# Nanobody substitutions against glycine cleavage system H protein

The target is glycine cleavage system H protein from Nostoc sp.

Target sequence: MSSFEYPQDLRYLDTHEYVRLDGEIATIGITEFAVDQLGDVVFLELPDIGDLLTKGDTFGSIESVKAVENLNAPITGTVVERNEILVESPEAVADDPYGEGWFLKVRVNDPDEVNDALTADEYRAEVEGE

Starting nanobody, numbered sequentially rather than by an antibody scheme: QVQLQESGGGLVQPGSSLRLSCAASGFTFSDYIMHWVRQAPGKGPEWVSIIADDPRRKNYATSVKGRFSISRDNPSKTLYLQMNSLRPEDSAVYYCARYILIPQPGLKLFVMDYRGQGTQVTVSS

A model of the two together, with the target as the first chain:
């Protein structure tokens, strides 16, 4: 196992979702570590544009050959973009989890909610030190 | 009581097509996610394809994408693998496999609980 990247501009859940906040728009995906743990991803279920995400709730699911995980919302907001290329070809998440492997873009209700999520250093400590 | 029986393998030349069948009995076939897995001599098992209980939800290993097609016929309890443009590296014993979901705190794991005896596919000039 080589070291994983933990971009410093992101916030993270201990369930491995990330959020990148840019003004009122949050980009949500899963970390490189999570992709490595899942292996060969085969299905991705995401909400539709217009659906509401509520912080702490399950918003979708990701399935690999060996496992299925719920996807948990790091923030509250309304889905404004959905990565249809990734839904069609979910294995591509492994190529660029922090870039083209994004899942949703969400218009956030309260940007301050992101402050409840882990920093890159805190997330790294969770997955590597603990 | 769970039984899976593969058929349809054979010796073919490169570029040929084969259609594998897997007859299932002893369980409610339509409720289960099914896989094709293959194993070549001296190699570990390699996942080939998955089809969910909804037959439209399916996917393939990158090595076979565009050449192989998985399908199921739930009334006849039969799983299929159509293999086109066969290559020598596709030579293997092919197994159909049933997976079950093992509930655990947090992560839900899929585990193979049954597979058949396999059918040999040999692609050779």
């Amino acid at each position: 196992m080589s070291s994983f990247e933990y971009p410093q501009d992101l916030r993270y859940l201990d369930t491995h979702e990330y959020v990148r906040l840019d003004g009122e728009i949050a980009t949500i995906g899963i970390t490189e570590f999570a992709v490595d743990q899942l292996g060969d991803v085969v299905f991705l279920e995401l909400p539709d544009i217009g659906d509401l995400l509520t912080k702490g709730d399950t918003f979708g699911s990701i399935e690999s050959v060996k496992a299925v995980e719920n996807l948990n919302a790091p923030i509250t907001g309304t889905v404004v973009e959905r990565n249809e290329i990734l839904v069609e070809s979910p294995e591509a998440v492994a190529d660029d989890p922090y870039g083209e492997g994004w899942f949703l873009k969400v218009r956030v209700n309260d940007p301050d909610e992101v402050n409840d999520a882990l920093t890159a250093d805190e997330y790294r400590a969770e997955v590597e030190g603990e | 009581q769970v039984q899976l029986q593969e058929s349809g393998g054979g010796l073919v030349q490169p570029g040929s097509s084969l259609r594998l069948s897997c007859a299932a009995s002893g369980f409610t076939f339509s409720d289960y996610i099914m896989h094709w897995v293959r194993q070549a001599p001296g190699k570990g098992p390699e996942w080939v394809s998955i089809i969910a209980d909804d037959p439209r939800r399916k996917n393939y290993a990158t090595s076979v994408k565009g050449r192989f097609s998985i399908s199921r016929d739930n009334p006849s309890k039969t799983l299929y693998l159509q293999m086109n443009s066969l290559r020598p590296e596709d030579s293997a014993v092919y197994y159909c496999a049933r997976y079950i979901l093992i509930p655990q705190p947090g992560l839900k794991l899929f585990v193979m609980d049954y597979r058949g005896q396999g059918t040999q596919v040999t692609v050779s000039s």

All structures and binding outcomes here are computed predictions, not laboratory measurements.

## Design 1: A52L/F110Y

The starting nanobody is the first reference, meaning the best design so far, and has no reliable placement on the target. What follows from A52L in CDR2 together with F110Y in CDR3?

Result: The pair is predicted to impair binding. The placement remains uncertain, so contacts cannot explain why.

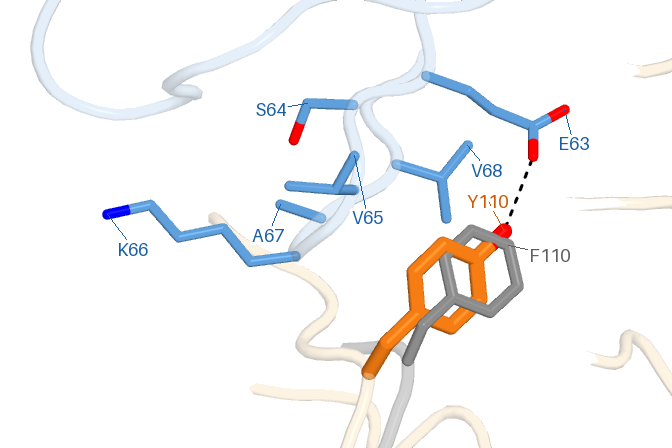
F110Y near target residues E63 to V68, with the old side chain gray, the new one orange and the target's residues blue. Each close-up shows one of several predicted models, with close polar atoms joined by dashes; some don't hold up in repeat predictions, and the text doesn't count them.

## Design 2: F110R

No contacts can be assigned to F110 with confidence. What happens when this CDR3 ring gives way to arginine?

Result: F110R is expected to help greatly, and this design becomes the reference. R110 forms a salt bridge with target E63, lies against V65 and K66, and hydrogen-bonds to the S64 backbone. Its own backbone pairs with that of target K66. A long, positive side chain probably anchors the loop by reaching the acid while covering its neighbours.

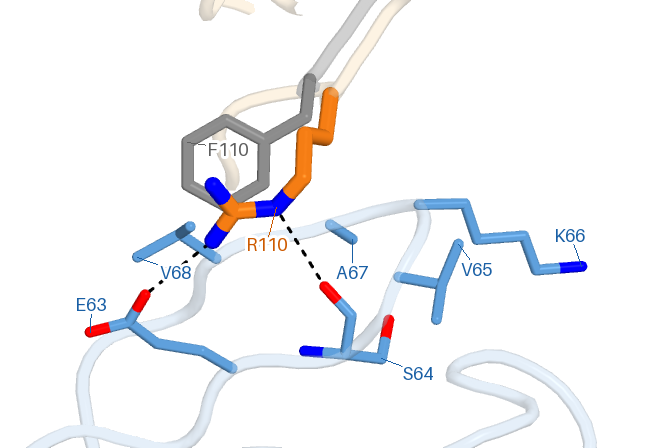
F110R beside target E63, S64, V65 and K66.

## Design 3: R57E

R57 in CDR2 rests on target F43 and forms salt bridges with E45 and E63. What does reversing its charge do?

Result: Predicted binding is severely impaired. E57 still meets target F43, but both salt bridges disappear, and the two target acids probably repel the new one.

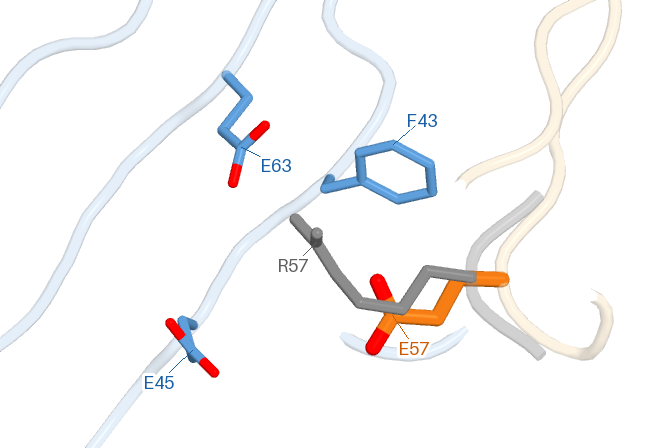
R57E with target F43, E45 and E63.

## Design 4: L101M

L101 in CDR3 sits against target V68. How does methionine compare?

Result: The substitution is expected to hurt. M101 touches the same valine, so the contacts leave the difference unexplained, though branched leucine may fit more snugly than flexible methionine.

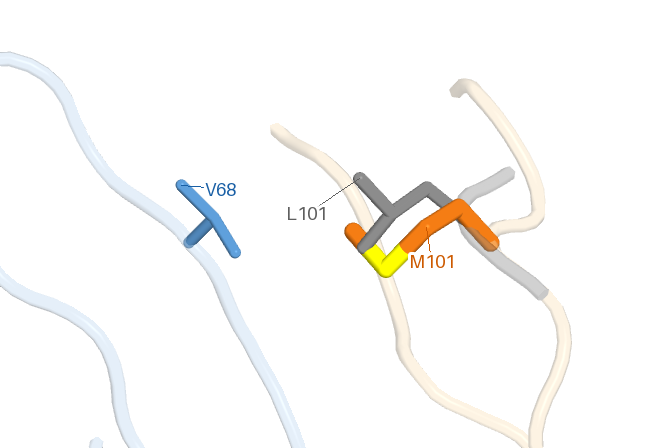
L101M next to target V68.

## Design 5: G106H/L109Y

In CDR3, G106 grazes target E69, while L109 brushes target K66 and A67. What comes of placing rings at both positions?

Result: Together they are predicted to impair binding. H106 finds no lasting contact, and Y109 only skims the same two residues. Added bulk or the loss of glycine's flexibility may disturb the loop, but neither substitution can be singled out.

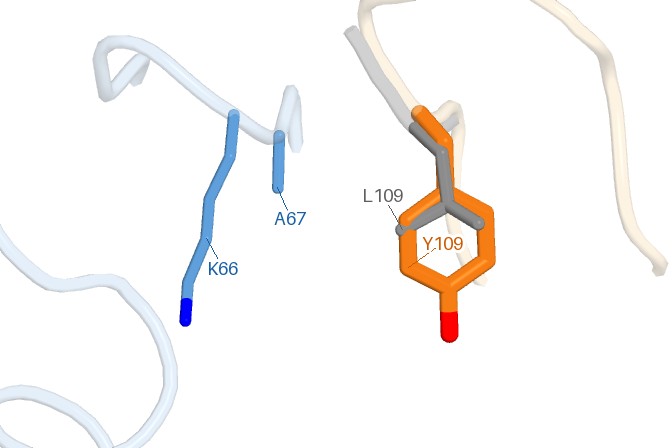
L109Y beside target K66 and A67.

## Design 6: I33Y/L107Y

I33 in CDR1 has no consistent contact with the target, and L107 in CDR3 lies against target E69. What if both become tyrosine?

Result: This pair is predicted to improve binding and joins F110R in the reference. Y33 meets target F43 and hydrogen-bonds to E63, while Y107 keeps the contact leucine had. The added interactions suggest a role for Y33, although this comparison cannot divide the credit.

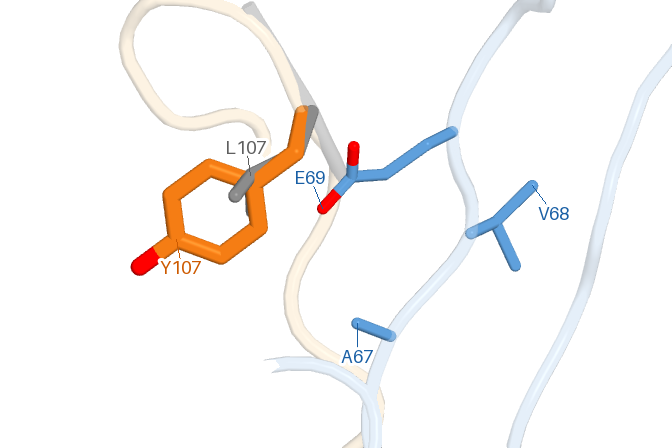
L107Y near target A67, V68 and E69.

## Design 7: H35F/R57I

H35 in CDR1 makes no stable target contact, whereas R57 engages target F43, E45 and E63. How does the nanobody fare with hydrophobic residues at both sites?

Result: Predicted binding is about the same, and the reference stays. I57 retains the contact with target F43 but loses both salt bridges, while F35 reaches target V65. A gain at one site may offset a loss at the other.

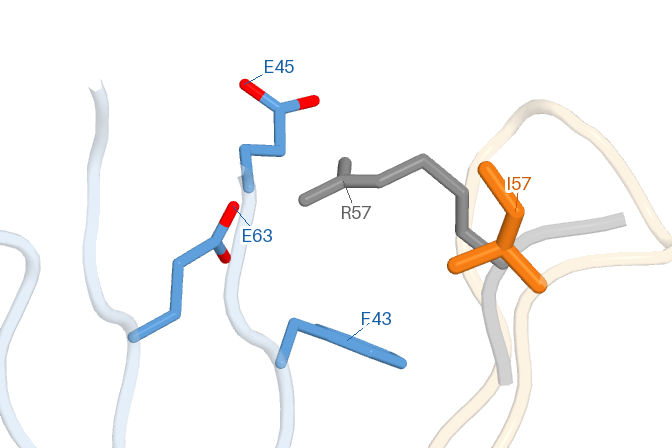
R57I with target F43, E45 and E63.

## Design 8: N59F

N59 in CDR2 nestles against target V42 and hydrogen-bonds to both its backbone and target E91. What is the effect of phenylalanine here?

Result: N59F is expected to hurt badly. The ring touches target V42 and F43 but makes neither hydrogen bond. Binder I50 also loses contact with those two residues, and R57 loses its bridge to target E45, suggesting that the bulk displaces neighbouring parts of CDR2.

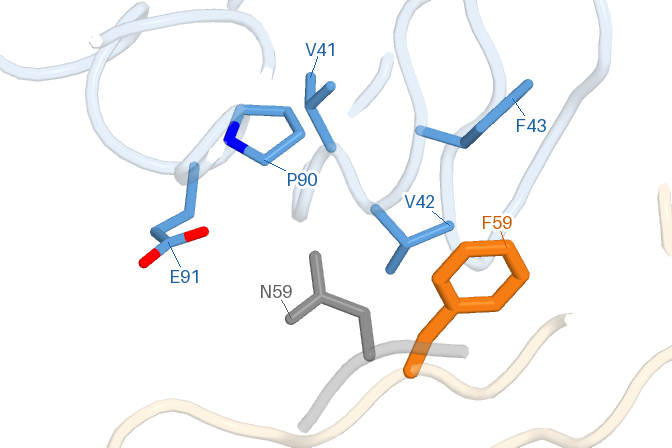
N59F among target V41, V42, F43, P90 and E91.

## Design 9: Y107N

Y107 leans on target E69. What changes with a smaller, polar asparagine?

Result: Little difference in binding is expected, so tyrosine stays. N107 keeps the contact and adds a hydrogen bond to target E69. An aromatic ring seems unnecessary here, and the extra bond may only repay the cost of shedding water.

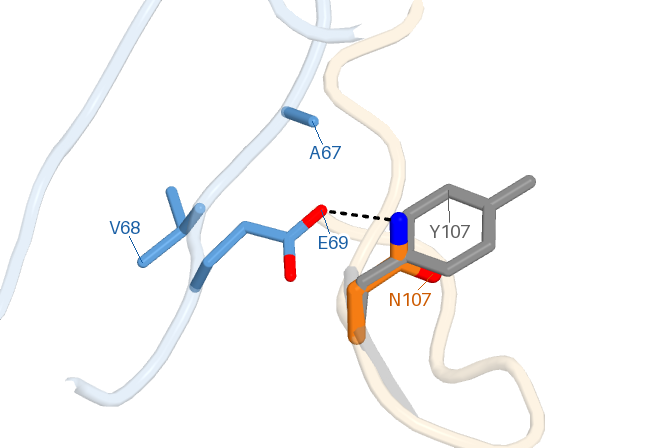
Y107N near target A67, V68 and E69.

## Design 10: L109Y/R110W

L109 lightly touches target K66, and R110 runs along target S64 to K66 while pairing with E63. What do two aromatic residues do to this stretch of CDR3?

Result: They are predicted to impair binding. W110 preserves the hydrogen bonds to the target backbone and spreads over V65 to V68, but the E63 salt bridge is gone. Y109 stays peripheral. Wider packing may not replace the charge pair, though L109Y could share the blame.

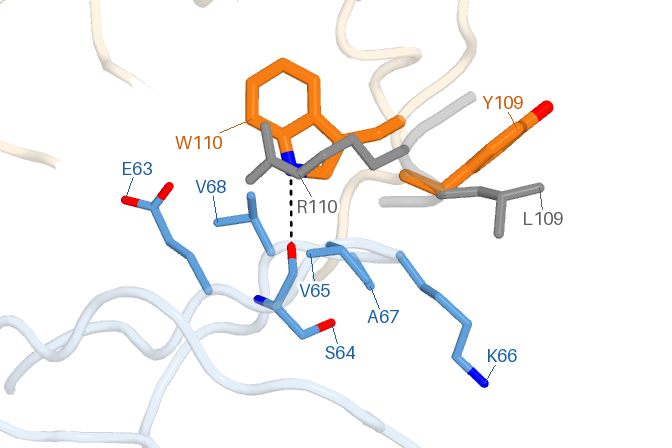
L109Y/R110W along target residues E63 to V68.

## Design 11: H35L

H35 has no persistent partner on the target. Does leucine at this CDR1 position make a difference?

Result: Binding is predicted to stay roughly level, and histidine is retained. L35 finds no steady partner either. Binder Y99 gains a hydrogen bond to the backbone of target V65, without evident benefit.

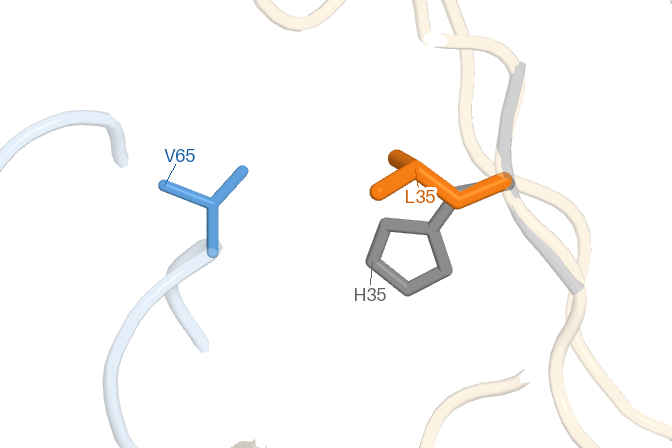
H35L with target V65.

## Design 12: Y33F/N59V

Y33 contacts target F43 and hydrogen-bonds to E63, while N59 bonds to the target's V42 backbone and E91. What happens when both side chains become nonpolar?

Result: A large loss of binding is predicted. F33 only grazes its target partners, V59 touches target V42 and F43 without hydrogen bonds, and binder I50 parts from F43. The polar groups probably hold these loops in position, but their separate contributions are unresolved.

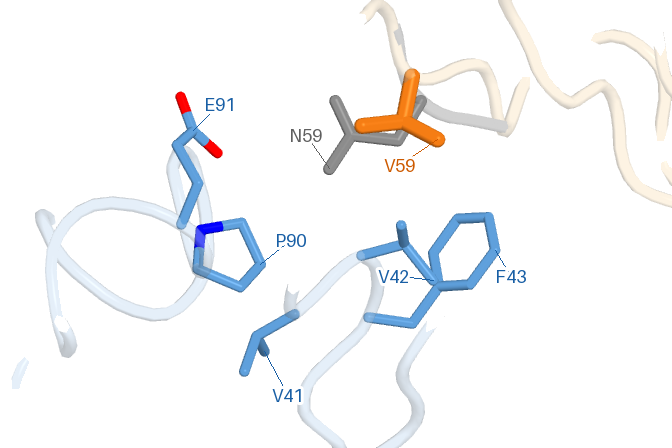
N59V among target V41, V42, F43, P90 and E91.

## Design 13: L109A

L109 makes glancing contact with target K66. What does trimming it to alanine do?

Result: The substitution is expected neither to help nor to hurt appreciably, and is not carried forward. A109 still brushes target K66, and Y107 gains contact with target A67. The leucine side chain appears to contribute little.

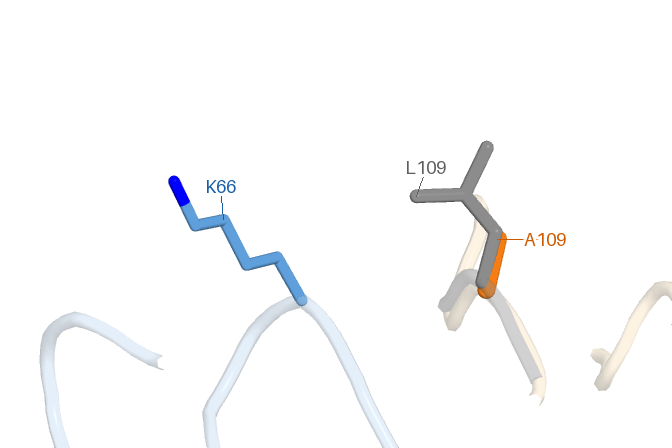
L109A next to target K66.

## Design 14: Y33W

Y33 lies against target F43 and shares a hydrogen bond with E63. How does the larger tryptophan fare?

Result: Y33W is predicted to impair binding. W33 keeps the contact with target F43 but lacks the bond to E63, suggesting that tyrosine's hydroxyl adds something a ring alone does not.

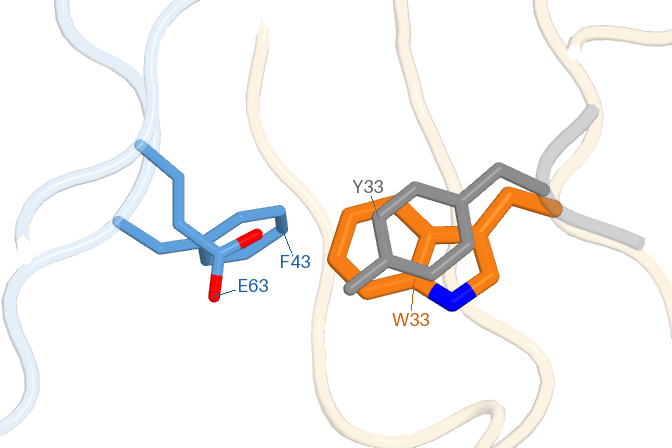
Y33W beside target F43 and E63.

## Design 15: R57K/Y107W

R57 touches target F43 and bridges to E45 and E63, while Y107 meets target E69. What follows from lysine at the first site and tryptophan at the second?

Result: Predicted binding hardly moves, leaving the reference in place. K57 keeps arginine's contacts, and W107 covers target A34, Q37, L38, A67 and E69. Binder N59, however, loses its hydrogen bond to target E91. The broader footprint brings no clear net advantage.

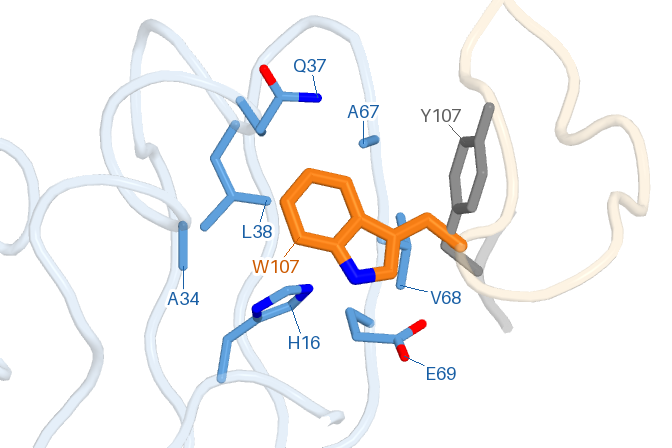
Y107W with target residues including A34, Q37, L38, A67 and E69.

## Design 16: Y33N

Y33 reaches both target F43 and E63 from CDR1. What if asparagine takes its place?

Result: This substitution is expected to hurt. N33 has no sustained target contact. Although it can form hydrogen bonds, it is probably too short to span the gap.

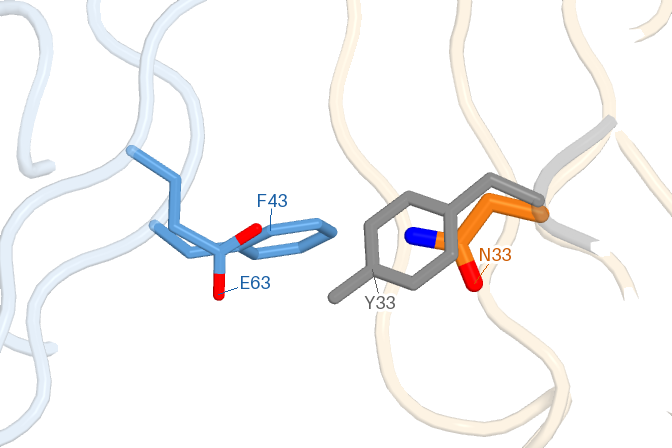
Y33N with target F43 and E63.

## Design 17: R57I

R57 lies across target F43 and pairs with E45 and E63. What does isoleucine do here on its own?

Result: R57I is predicted to impair binding sharply. Only the contact with target F43 survives, pointing to the lost salt bridges as the cause. Design 7 differs only by H35F and roughly matches the reference, so F35 appears to compensate, plausibly through its contact with target V65.

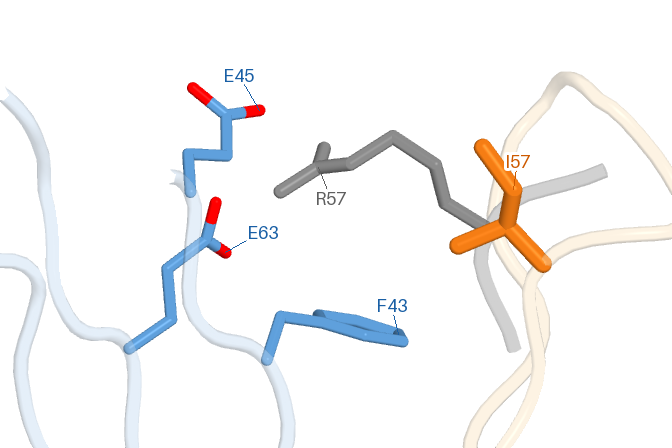
R57I beside target F43, E45 and E63.

## Design 18: R57K

With R57 again engaging target F43, E45 and E63, how does lysine alone compare?

Result: Binding is expected to be essentially unchanged, and arginine remains. K57 preserves the packing and both salt bridges, although framework residue W47 loses contact with target D40. Taken with the glutamate and isoleucine variants, this suggests that a positive charge on a long side chain is what matters.

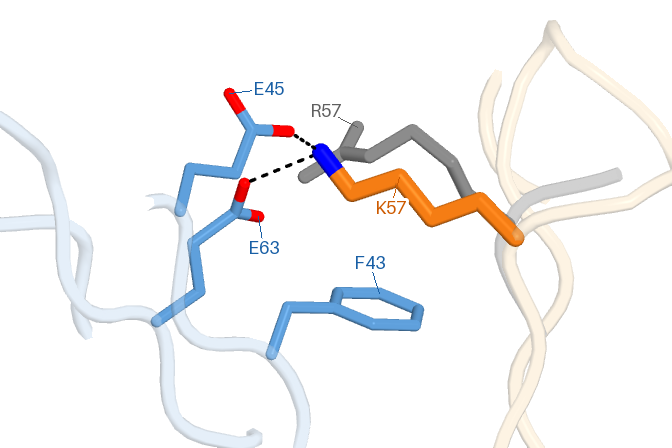
R57K with target F43, E45 and E63.

## What does this target want from a binder?

The best design overall is design 6, carrying I33Y/L107Y/F110R. It is predicted to bind far better than the start, with moderate confidence in the modelled interface.

Final sequence: QVQLQESGGGLVQPGSSLRLSCAASGFTFSDYYMHWVRQAPGKGPEWVSIIADDPRRKNYATSVKGRFSISRDNPSKTLYLQMNSLRPEDSAVYYCARYILIPQPGYKLRVMDYRGQGTQVTVSS

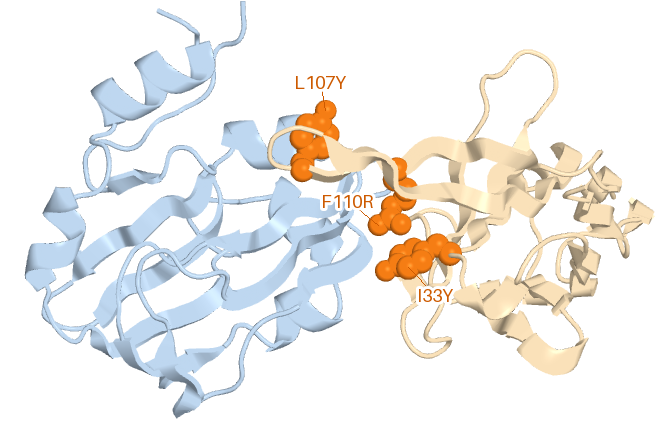
The final complex, with the target pale blue, the binder pale orange and the side chains of I33Y/L107Y/F110R as orange spheres.

The predictions favor long, positive side chains facing the acids on the target's strands: arginine at binder position 110 for target E63, and arginine or lysine at 57 for target E45 and E63. They also favor residues that combine packing with hydrogen bonding, namely tyrosine at 33 against target F43 and E63, and compact asparagine at 59 against target V42 and E91.

Around this core, binder W47 and I50 cover target V42, and leucine is preferred to methionine at 101 against target V68. Framework K65 forms a salt bridge with target E91, while the backbones of binder K108 and R110 pair with those of target V68 and K66, respectively.

Binder position 107 tolerates varied side chains, and 109 accepts alanine. Phenylalanine at 35 may add useful packing, but is untested alone. The predictions argue against removing or reversing the charge at 57, making 59 hydrophobic, or giving up either the reach or the hydroxyl of Y33. They also disfavor the combinations that put bulky rings at 106 and 109, or at 109 and 110.